Tuning a minibinder against a bacterial YdhG-like protein

The target, a bacterial YdhG-like domain-containing protein: MDLHERVEDYLAGQPEPKQADLRQIHTHMLEEFPGCRLWFHDGTDESGKVVANPSIGYGVRTIAYANGSSREFYRIGLSANTAGISVYVLGLDDKTFLARTFGPSIGKASVTGYCIKFRRLAIIDVDTLHAAIWHGMSTDQRG

The starting binder, a helical design of 78 residues: MKKLAKEIKKLLKELDKEYGVSGLDNPAAQALAKLVKNAGKMSDKTFEKKAKKDLKRLRKILREFFGDDTDKYFKKFD

The predicted pose of the binder on its target:
Amino acid sequence: MDLHERVEDYLAGQPEPKQADLRQIHTHMLEEFPGCRLWFHDGTDESGKVVANPSIGYGVRTIAYANGSSREFYRIGLSANTAGISVYVLGLDDKTFLARTFGPSIGKASVTGYCIKFRRLAIIDVDTLHAAIWHGMSTDQRG
Amino acid sequence: MKKLAKEIKKLLKELDKEYGVSGLDNPAAQALAKLVKNAGKMSDKTFEKKAKKDLKRLRKILREFFGDDTDKYFKKFD
Repeated sequence: MDLHERVEDYLAGQPEPKQADLRQIHTHMLEEFPGCRLWFHDGTDESGKVVANPSIGYGVRTIAYANGSSREFYRIGLSANTAGISVYVLGLDDKTFLARTFGPSIGKASVTGYCIKFRRLAIIDVDTLHAAIWHGMSTDQRG
Repeated sequence: MKKLAKEIKKLLKELDKEYGVSGLDNPAAQALAKLVKNAGKMSDKTFEKKAKKDLKRLRKILREFFGDDTDKYFKKFD
């Protein structure tokens, strides 16, 4: 199953109204960042063990480890979870930046160092979410 | 034993606040939370054995998603 089919299967499997909200965010990513690297992380580790819920990923960053190894991963993650929808904005140097910058304007969401979590798009300020996403996709953090 | 359970509860709260771990539906984090709730129902030896296993799993996943900056939160448990 190719990547686009995996993403569509994931979206189509979500209950409404969450599916519509997820599709709106996914469409925004494709329109605003045409040609960005697309990912589907099925939530399993190398041995097939479940370690997280599935996620759609956008963009690319390098995670560098102290032992000198590195790996590629996504910059923006979009995931359905038990509590609603999570948007991960990864690779930020300052763990307080997301909450300080976007928290006051985002509406009814929980904002952590790297994650914006909410039940529905209808209860948040979508323009603020888009600005947070833009920041994560635009941050220069080449390792 | 209950000191270890308190430290794990604090760890899970900090990791969620910093990294949004609850949004991952991560089984090791969920298992640790349940283990802390049930700490009074098991021996200290059993609690420590189970906790160390799940802490190792959680540490690994956080490094994979967020890099090795997350290791500093686990040094207390070494």

The site spans several target strands and their neighboring loops. It offers aromatic side chains (Tyr65, Phe73, Tyr88 and Tyr114), a small nonpolar stretch from Val50 to Ala52, and polar groups such as Asn53, Asn81, Lys95 and Lys117. The binder meets it with the loop after its first helix and with parts of all four helices. All structures and outcomes here are computed, and none has been checked by experiment. Each candidate is made from the best design so far, called the incumbent, and compared with it.

The first candidate changes aspartate 69 to glutamate in the binder's fourth helix, where the aspartate has no consistent contact with the target. Predicted affinity is essentially unchanged, and the starting design remains the incumbent. The longer glutamate reaches a hydrogen bond with target Tyr114, but in this setting the added bond brings no evident benefit.

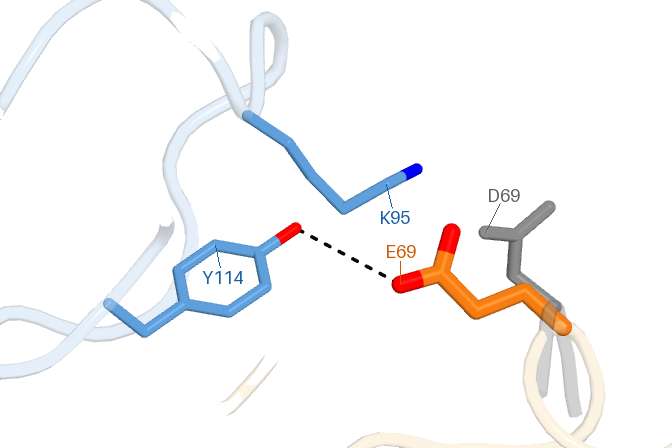
Aspartate 69 to glutamate, with the old side chain in gray, the new one in orange, and target Lys95 and Tyr114 in blue. Each close-up shows one of several predicted models, with close polar atoms joined by dashes; the discussion ignores those that don't recur across predictions.

In the loop after the binder's first helix, the next mutation is leucine 24 to aspartate. The leucine rests against target Tyr88, and its backbone hydrogen bonds to that residue and to Asn53. The candidate outperforms the incumbent in silico and replaces it. Asp24 keeps a backbone bond to target Asn53 and lies against Asn81. Binder Gly20 and Gly23 lose backbone bonds, while Asp25 gains hydrogen bonds to target Asn53 and Asn81 and a salt bridge to Lys117. The benefit probably comes from the loop settling differently against this polar patch, so a mutation may act largely through its neighbors.

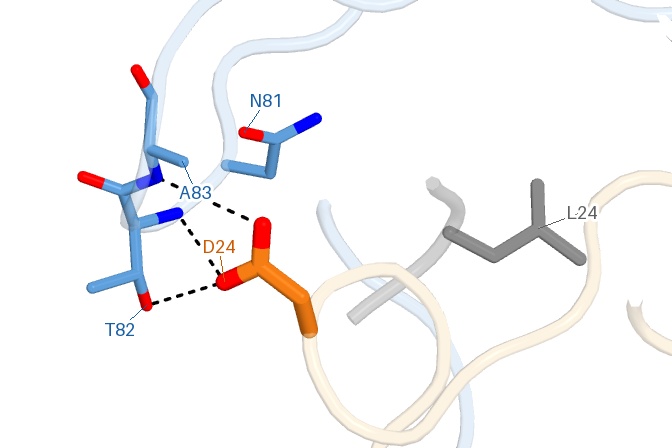
Leucine 24 to aspartate, with the old binder superimposed on the new pose, near target Asn81, Thr82 and Ala83.

Two mutations now come together: aspartate 24 to lysine and, in the third helix, glutamate 64 to valine. Asp24 contacts target Asn53 and Asn81, while Glu64 bonds through its backbone to target Arg71. Predicted affinity is higher, and both mutations are carried forward. Val64 nestles against target Arg71 and Phe73. Lys24 has no persistent partner, and the binder's loop trades bonds at Ser22 and Asp25 for one between Gly20 and target Lys117. A nonpolar valine plausibly suits an aromatic ring and the hydrocarbon stem of an arginine, although this comparison cannot divide the credit between the mutations.

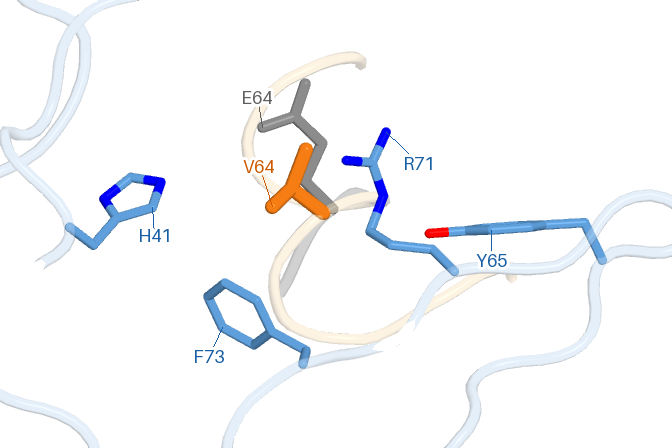
Glutamate 64 to valine, with target His41, Tyr65, Arg71 and Phe73.

Also in the third helix, a candidate changes arginine 57 to tyrosine. The arginine forms a salt bridge with target Asp45 and lies along Val51 and Lys49, despite sharing the lysine's positive charge. The mutation is predicted to destabilize the complex severely and is dropped. Tyr57 only grazes target Lys49. A rigid, neutral ring apparently replaces neither the arginine's charge pairing nor the packing of its flexible chain.

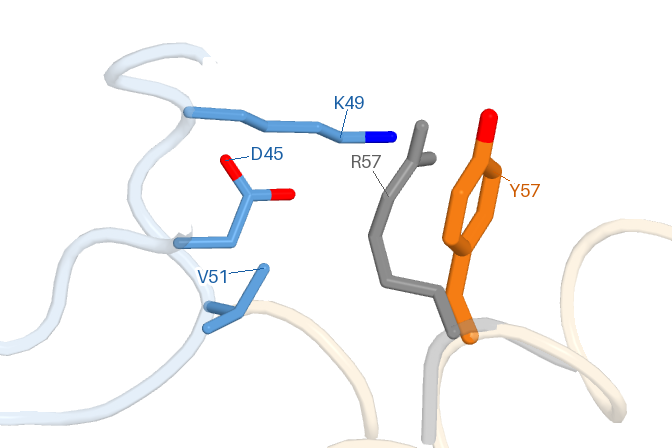
Arginine 57 to tyrosine, near target Asp45, Lys49 and Val51.

Aspartate 69 to glutamate is then tried in the current incumbent, where Asp69 has a salt bridge to target Lys95. The calculation favors this candidate, and it becomes the incumbent. Glu69 both hydrogen bonds to target Tyr114 and leans against it, while binder Glu18 picks up packing and a salt bridge with target Lys95. The extra methylene may let the two acidic residues each serve a separate partner. Since the same mutation made no difference in the starting design, its value seems to depend on the surrounding interface.

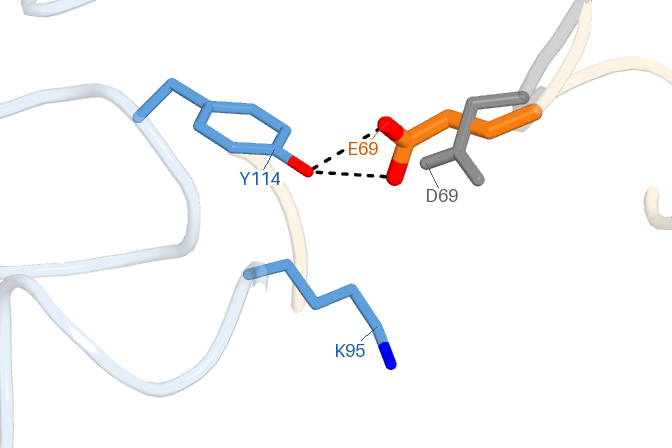
Aspartate 69 to glutamate, beside target Lys95 and Tyr114.

Another candidate combines proline 27 to alanine, in the second helix, with valine 64 to glutamate. The proline covers the target loop from Val50 to Asn53, and the valine sits against target Arg71 and Phe73. Predicted affinity is much lower, so neither mutation is kept. Ala27 retains only target Val51, Glu64 merely brushes its surroundings, and binder Arg57 loses its salt bridge, although binder Asp16 gains one with target Lys117. Thinner packing at two patches is the likely cause, but the share due to each mutation is unknown.

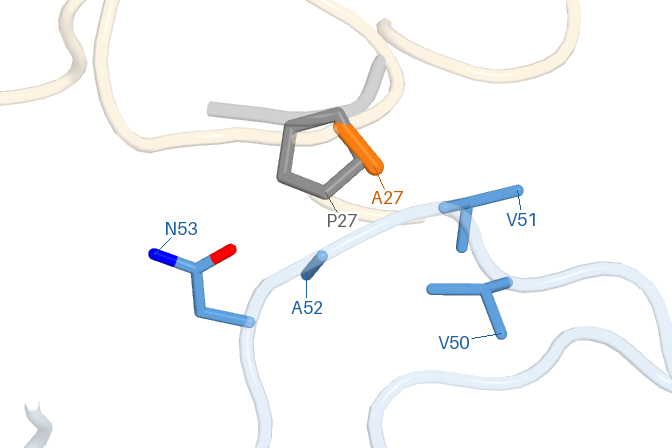
Proline 27 to alanine, along target Val50, Val51, Ala52 and Asn53.

Next comes arginine 57 to proline, replacing the side chain that pairs with target Asp45 and touches Lys49 and Val51. This is predicted to be highly damaging, and the incumbent stands. Pro57 contacts only target Val51, and binder Pro27, Phe65 and Glu69 each lose some packing. Proline lacks a backbone amide hydrogen and may disturb the helix. Both replacements at this position also remove the salt bridge, which suggests that the charge pair matters.

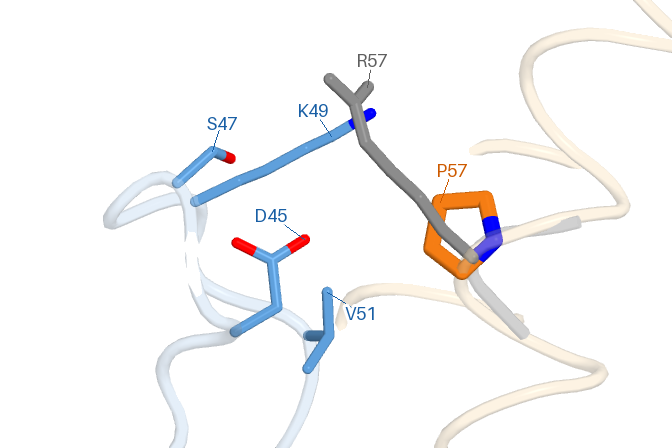
Arginine 57 to proline, with target Asp45, Ser47, Lys49 and Val51.

Phenylalanine 65 to tyrosine adds a hydroxyl to a ring in the third helix. The phenylalanine sits among target Ala52, Phe73 and Tyr88, with its backbone bonded to Arg61. The candidate underperforms in silico and is set aside. Tyr65 keeps the other contacts but loses target Tyr88, and binder Glu18 no longer rests against target Lys95. This largely nonpolar pocket may have little room for a hydroxyl, or no partner to repay its removal from water.

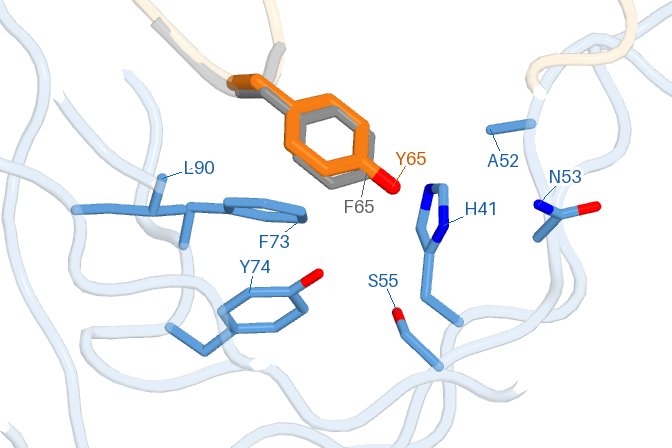
Phenylalanine 65 to tyrosine, among target residues including His41, Ala52, Phe73 and Leu90.

Back in the binder's loop, a candidate changes asparagine 26 to phenylalanine. The asparagine makes only glancing contact with target Val51, Ala52 and Asn53. The mutation is predicted to stabilize the complex and joins the incumbent. Phe26 fits against target Ala52 and Tyr88. Binder Lys24 now engages target Asn53, Asn81 and Ala83, while binder Asp25 and Pro27 give up some contacts. The ring probably covers nonpolar surface that the small amide left underused, and the loop's adjustment may contribute.

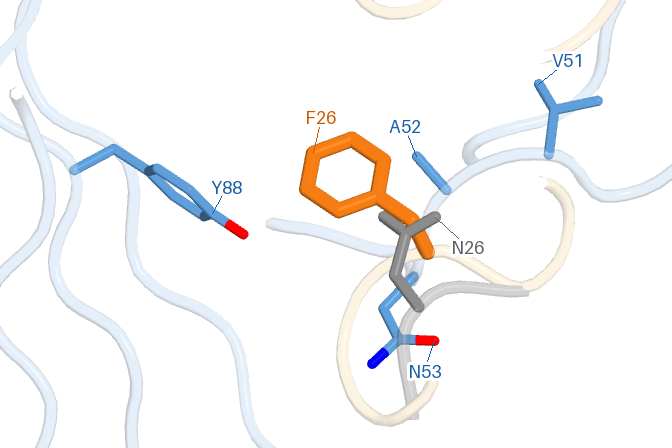
Asparagine 26 to phenylalanine, near target Val51, Ala52, Asn53 and Tyr88.

Arginine 63 to glycine removes a side chain from the third helix. The arginine lies against target Tyr65 and also bonds to it through the backbone. Predicted affinity stays about level, and the incumbent keeps its arginine. Gly63 loses the packing but preserves the hydrogen bond, suggesting that this side chain contributes little.

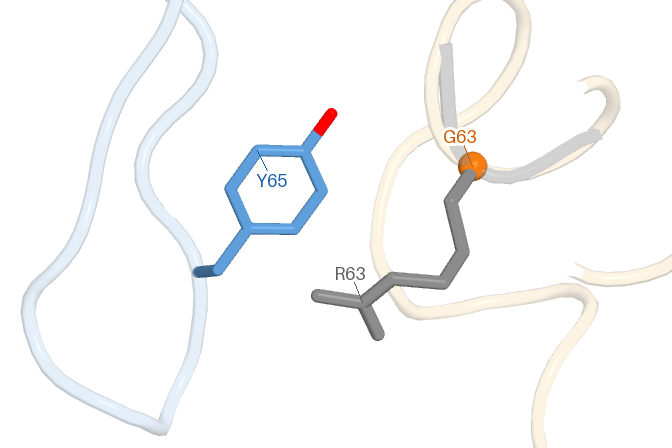
Arginine 63 to glycine, beside target Tyr65.

The next candidate pairs lysine 17 to glutamate, in the first helix, with glutamate 69 to aspartate. Lys17 skims target Thr112, while Glu69 holds target Tyr114 and now also forms a salt bridge with Arg142. The pair is predicted to be tolerated, without a gain, and is not adopted. Glu17 remains peripheral, Asp69 hardly reaches target Tyr114, and binder Glu18 and Tyr19 lose interactions with target Lys95. The contacts do not explain why these losses cost so little. Either the mutations offset each other or the advantage of Glu69 again depends on context.

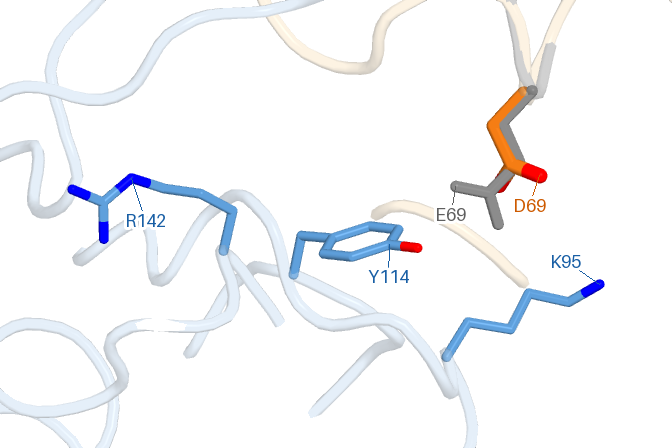
Glutamate 69 to aspartate, with target Lys95, Tyr114 and Arg142.

Lysine 24 to aspartate is then combined with methionine 42 to leucine. Lys24 touches target Asn81 and Ala83 and has a backbone bond to Asn53, whereas Met42, in another binder loop, has no regular target partner. The calculation shows no clear preference, leaving the incumbent in place. Asp24 exchanges the contact with target Ala83 for hydrogen bonds to Thr82, and Leu42 stays out of the interface. The new bonds may only repay the cost of taking a carboxylate out of water.

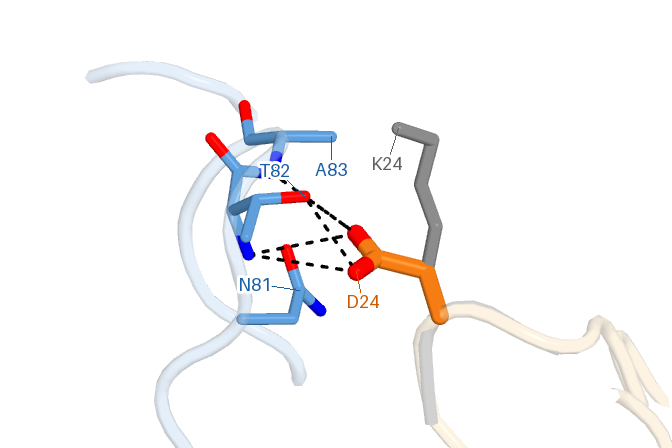
Lysine 24 to aspartate, near target Asn81, Thr82 and Ala83.

Phenylalanine 65 to asparagine replaces a ring that now contacts target His41, Ala52, Phe73 and Tyr88. The calculation disfavors the candidate, and Phe65 stays. Asn65 keeps the backbone bond to target Arg61 but packs only against Phe73. A small polar amide presumably leaves the pocket underfilled. Taken with the tyrosine result, this points to a preference for a large side chain without a polar group.

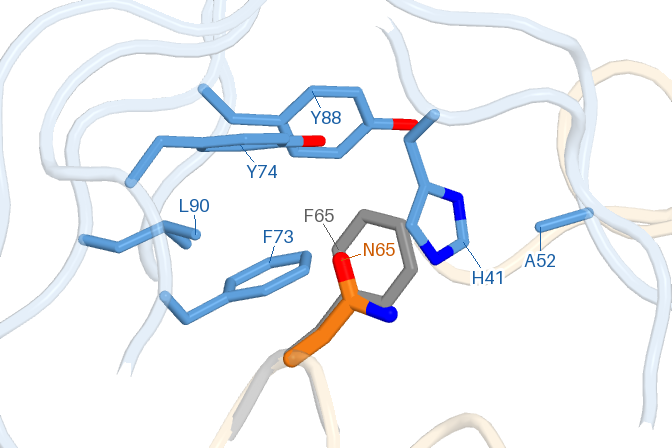
Phenylalanine 65 to asparagine, among target residues including His41, Ala52, Phe73 and Tyr88.

Lysine 24 to aspartate is also tried alone, again at the residue touching target Asn53, Asn81 and Ala83. Predicted affinity is about the same, so the lysine remains. Asp24 holds on to target Asn53 and Asn81 and lets go of Ala83. The sign of the charge seems unimportant here. That hints that Val64 drove the earlier joint gain with Lys24, though the background has changed since then.

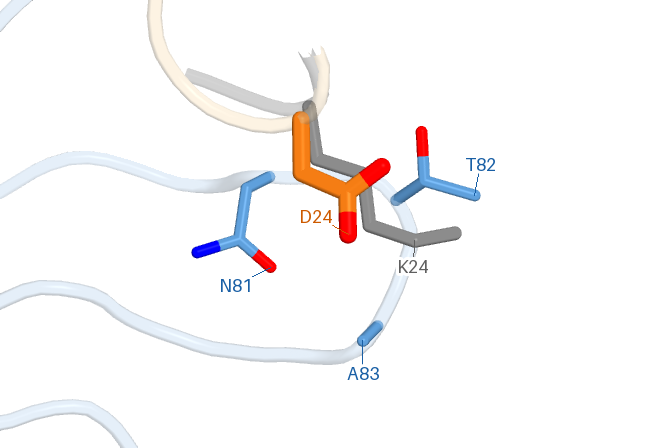
Lysine 24 to aspartate as a single mutation, with target Asn81, Thr82 and Ala83.

One position along the loop, aspartate 25 to asparagine removes a charge while preserving shape. The aspartate has a salt bridge to target Lys117, hydrogen bonds to Asn81 and Ser86, and a backbone bond to Asn53. The candidate performs on a par with the incumbent in silico and is not carried forward. Of those bonds, Asn25 retains only the backbone one, but it finds a hydrogen bond to target Tyr88, and binder Pro27 regains contact with target Asn53. One polar arrangement can apparently stand in for another.

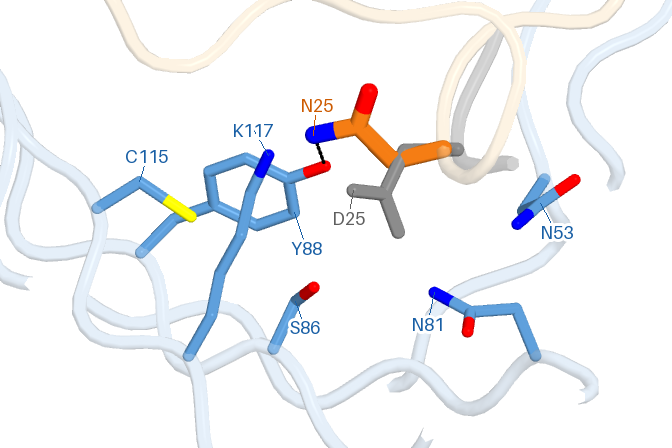
Aspartate 25 to asparagine, with target residues including Asn53, Asn81, Ser86, Tyr88 and Lys117.

A further candidate joins lysine 24 to aspartate with glutamate 48 to lysine, in the third helix. Lys24 meets target Asn53, Asn81 and Ala83, and Glu48 has no lasting contact with the target. The pair is predicted to be neutral, and the incumbent is retained. Asp24 adds hydrogen bonds to target Thr82 and the backbone of Ala83, while Lys48 finds no partner. Once more, extra polar bonds at this patch seem to add little.

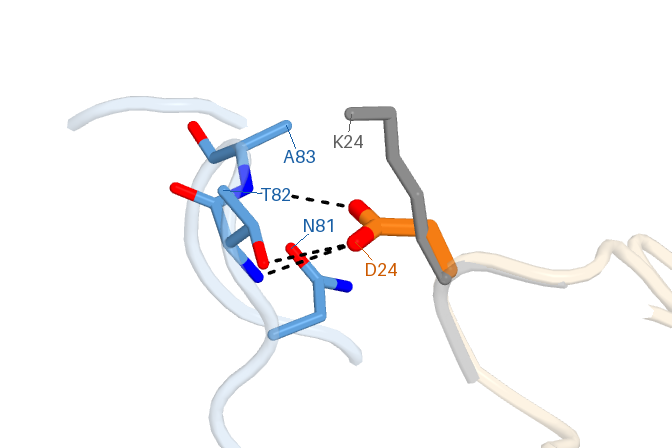
Lysine 24 to aspartate, beside target Asn81, Thr82 and Ala83.

The best design overall is the incumbent established by asparagine 26 to phenylalanine: MKKLAKEIKKLLKELDKEYGVSGKDFPAAQALAKLVKNAGKMSDKTFEKKAKKDLKRLRKILRVFFGDETDKYFKKFD

It also carries leucine 24 to lysine, glutamate 64 to valine and aspartate 69 to glutamate. Its predicted affinity is much higher than that of the starting design, and its interface is modelled with confidence.

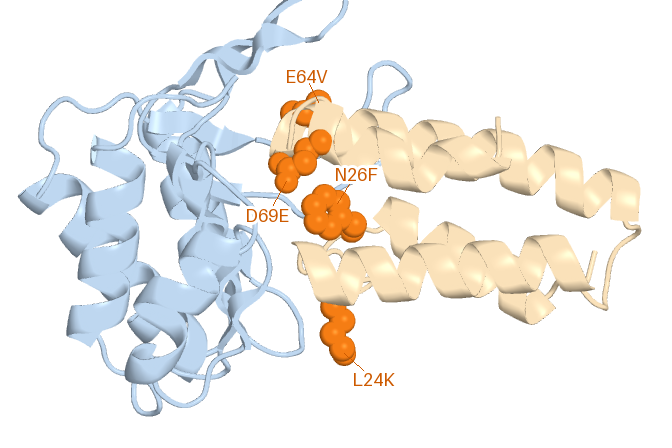
The whole final complex, with the target in pale blue, the binder in pale orange, and side chains that differ from the start as orange spheres.

Against this target, the predictions favor close nonpolar packing flanked by well-placed charges. The clearest preferences are for phenylalanine at binder position 65, among target Ala52, Phe73 and Tyr88, and arginine at 57, within reach of target Asp45. A hydrophobic ring at 26 is favored against target Ala52 and Tyr88. Proline at 27, over target Val50 to Ala52, and valine at 64, against target Arg71 and Phe73, fit the same pattern, although their support comes only from paired mutations.

Elsewhere the predictions are more permissive. Glutamate at 69 reaches target Tyr114 and helps in some backgrounds. Position 24 favors aspartate over leucine and accepts lysine about as well as aspartate, 25 takes aspartate or asparagine, and 63 appears to need little beyond its backbone. The changes to avoid are a polar group at 65, a tyrosine or proline that breaks the salt bridge at 57, and the loss of packing at 27 and 64 together.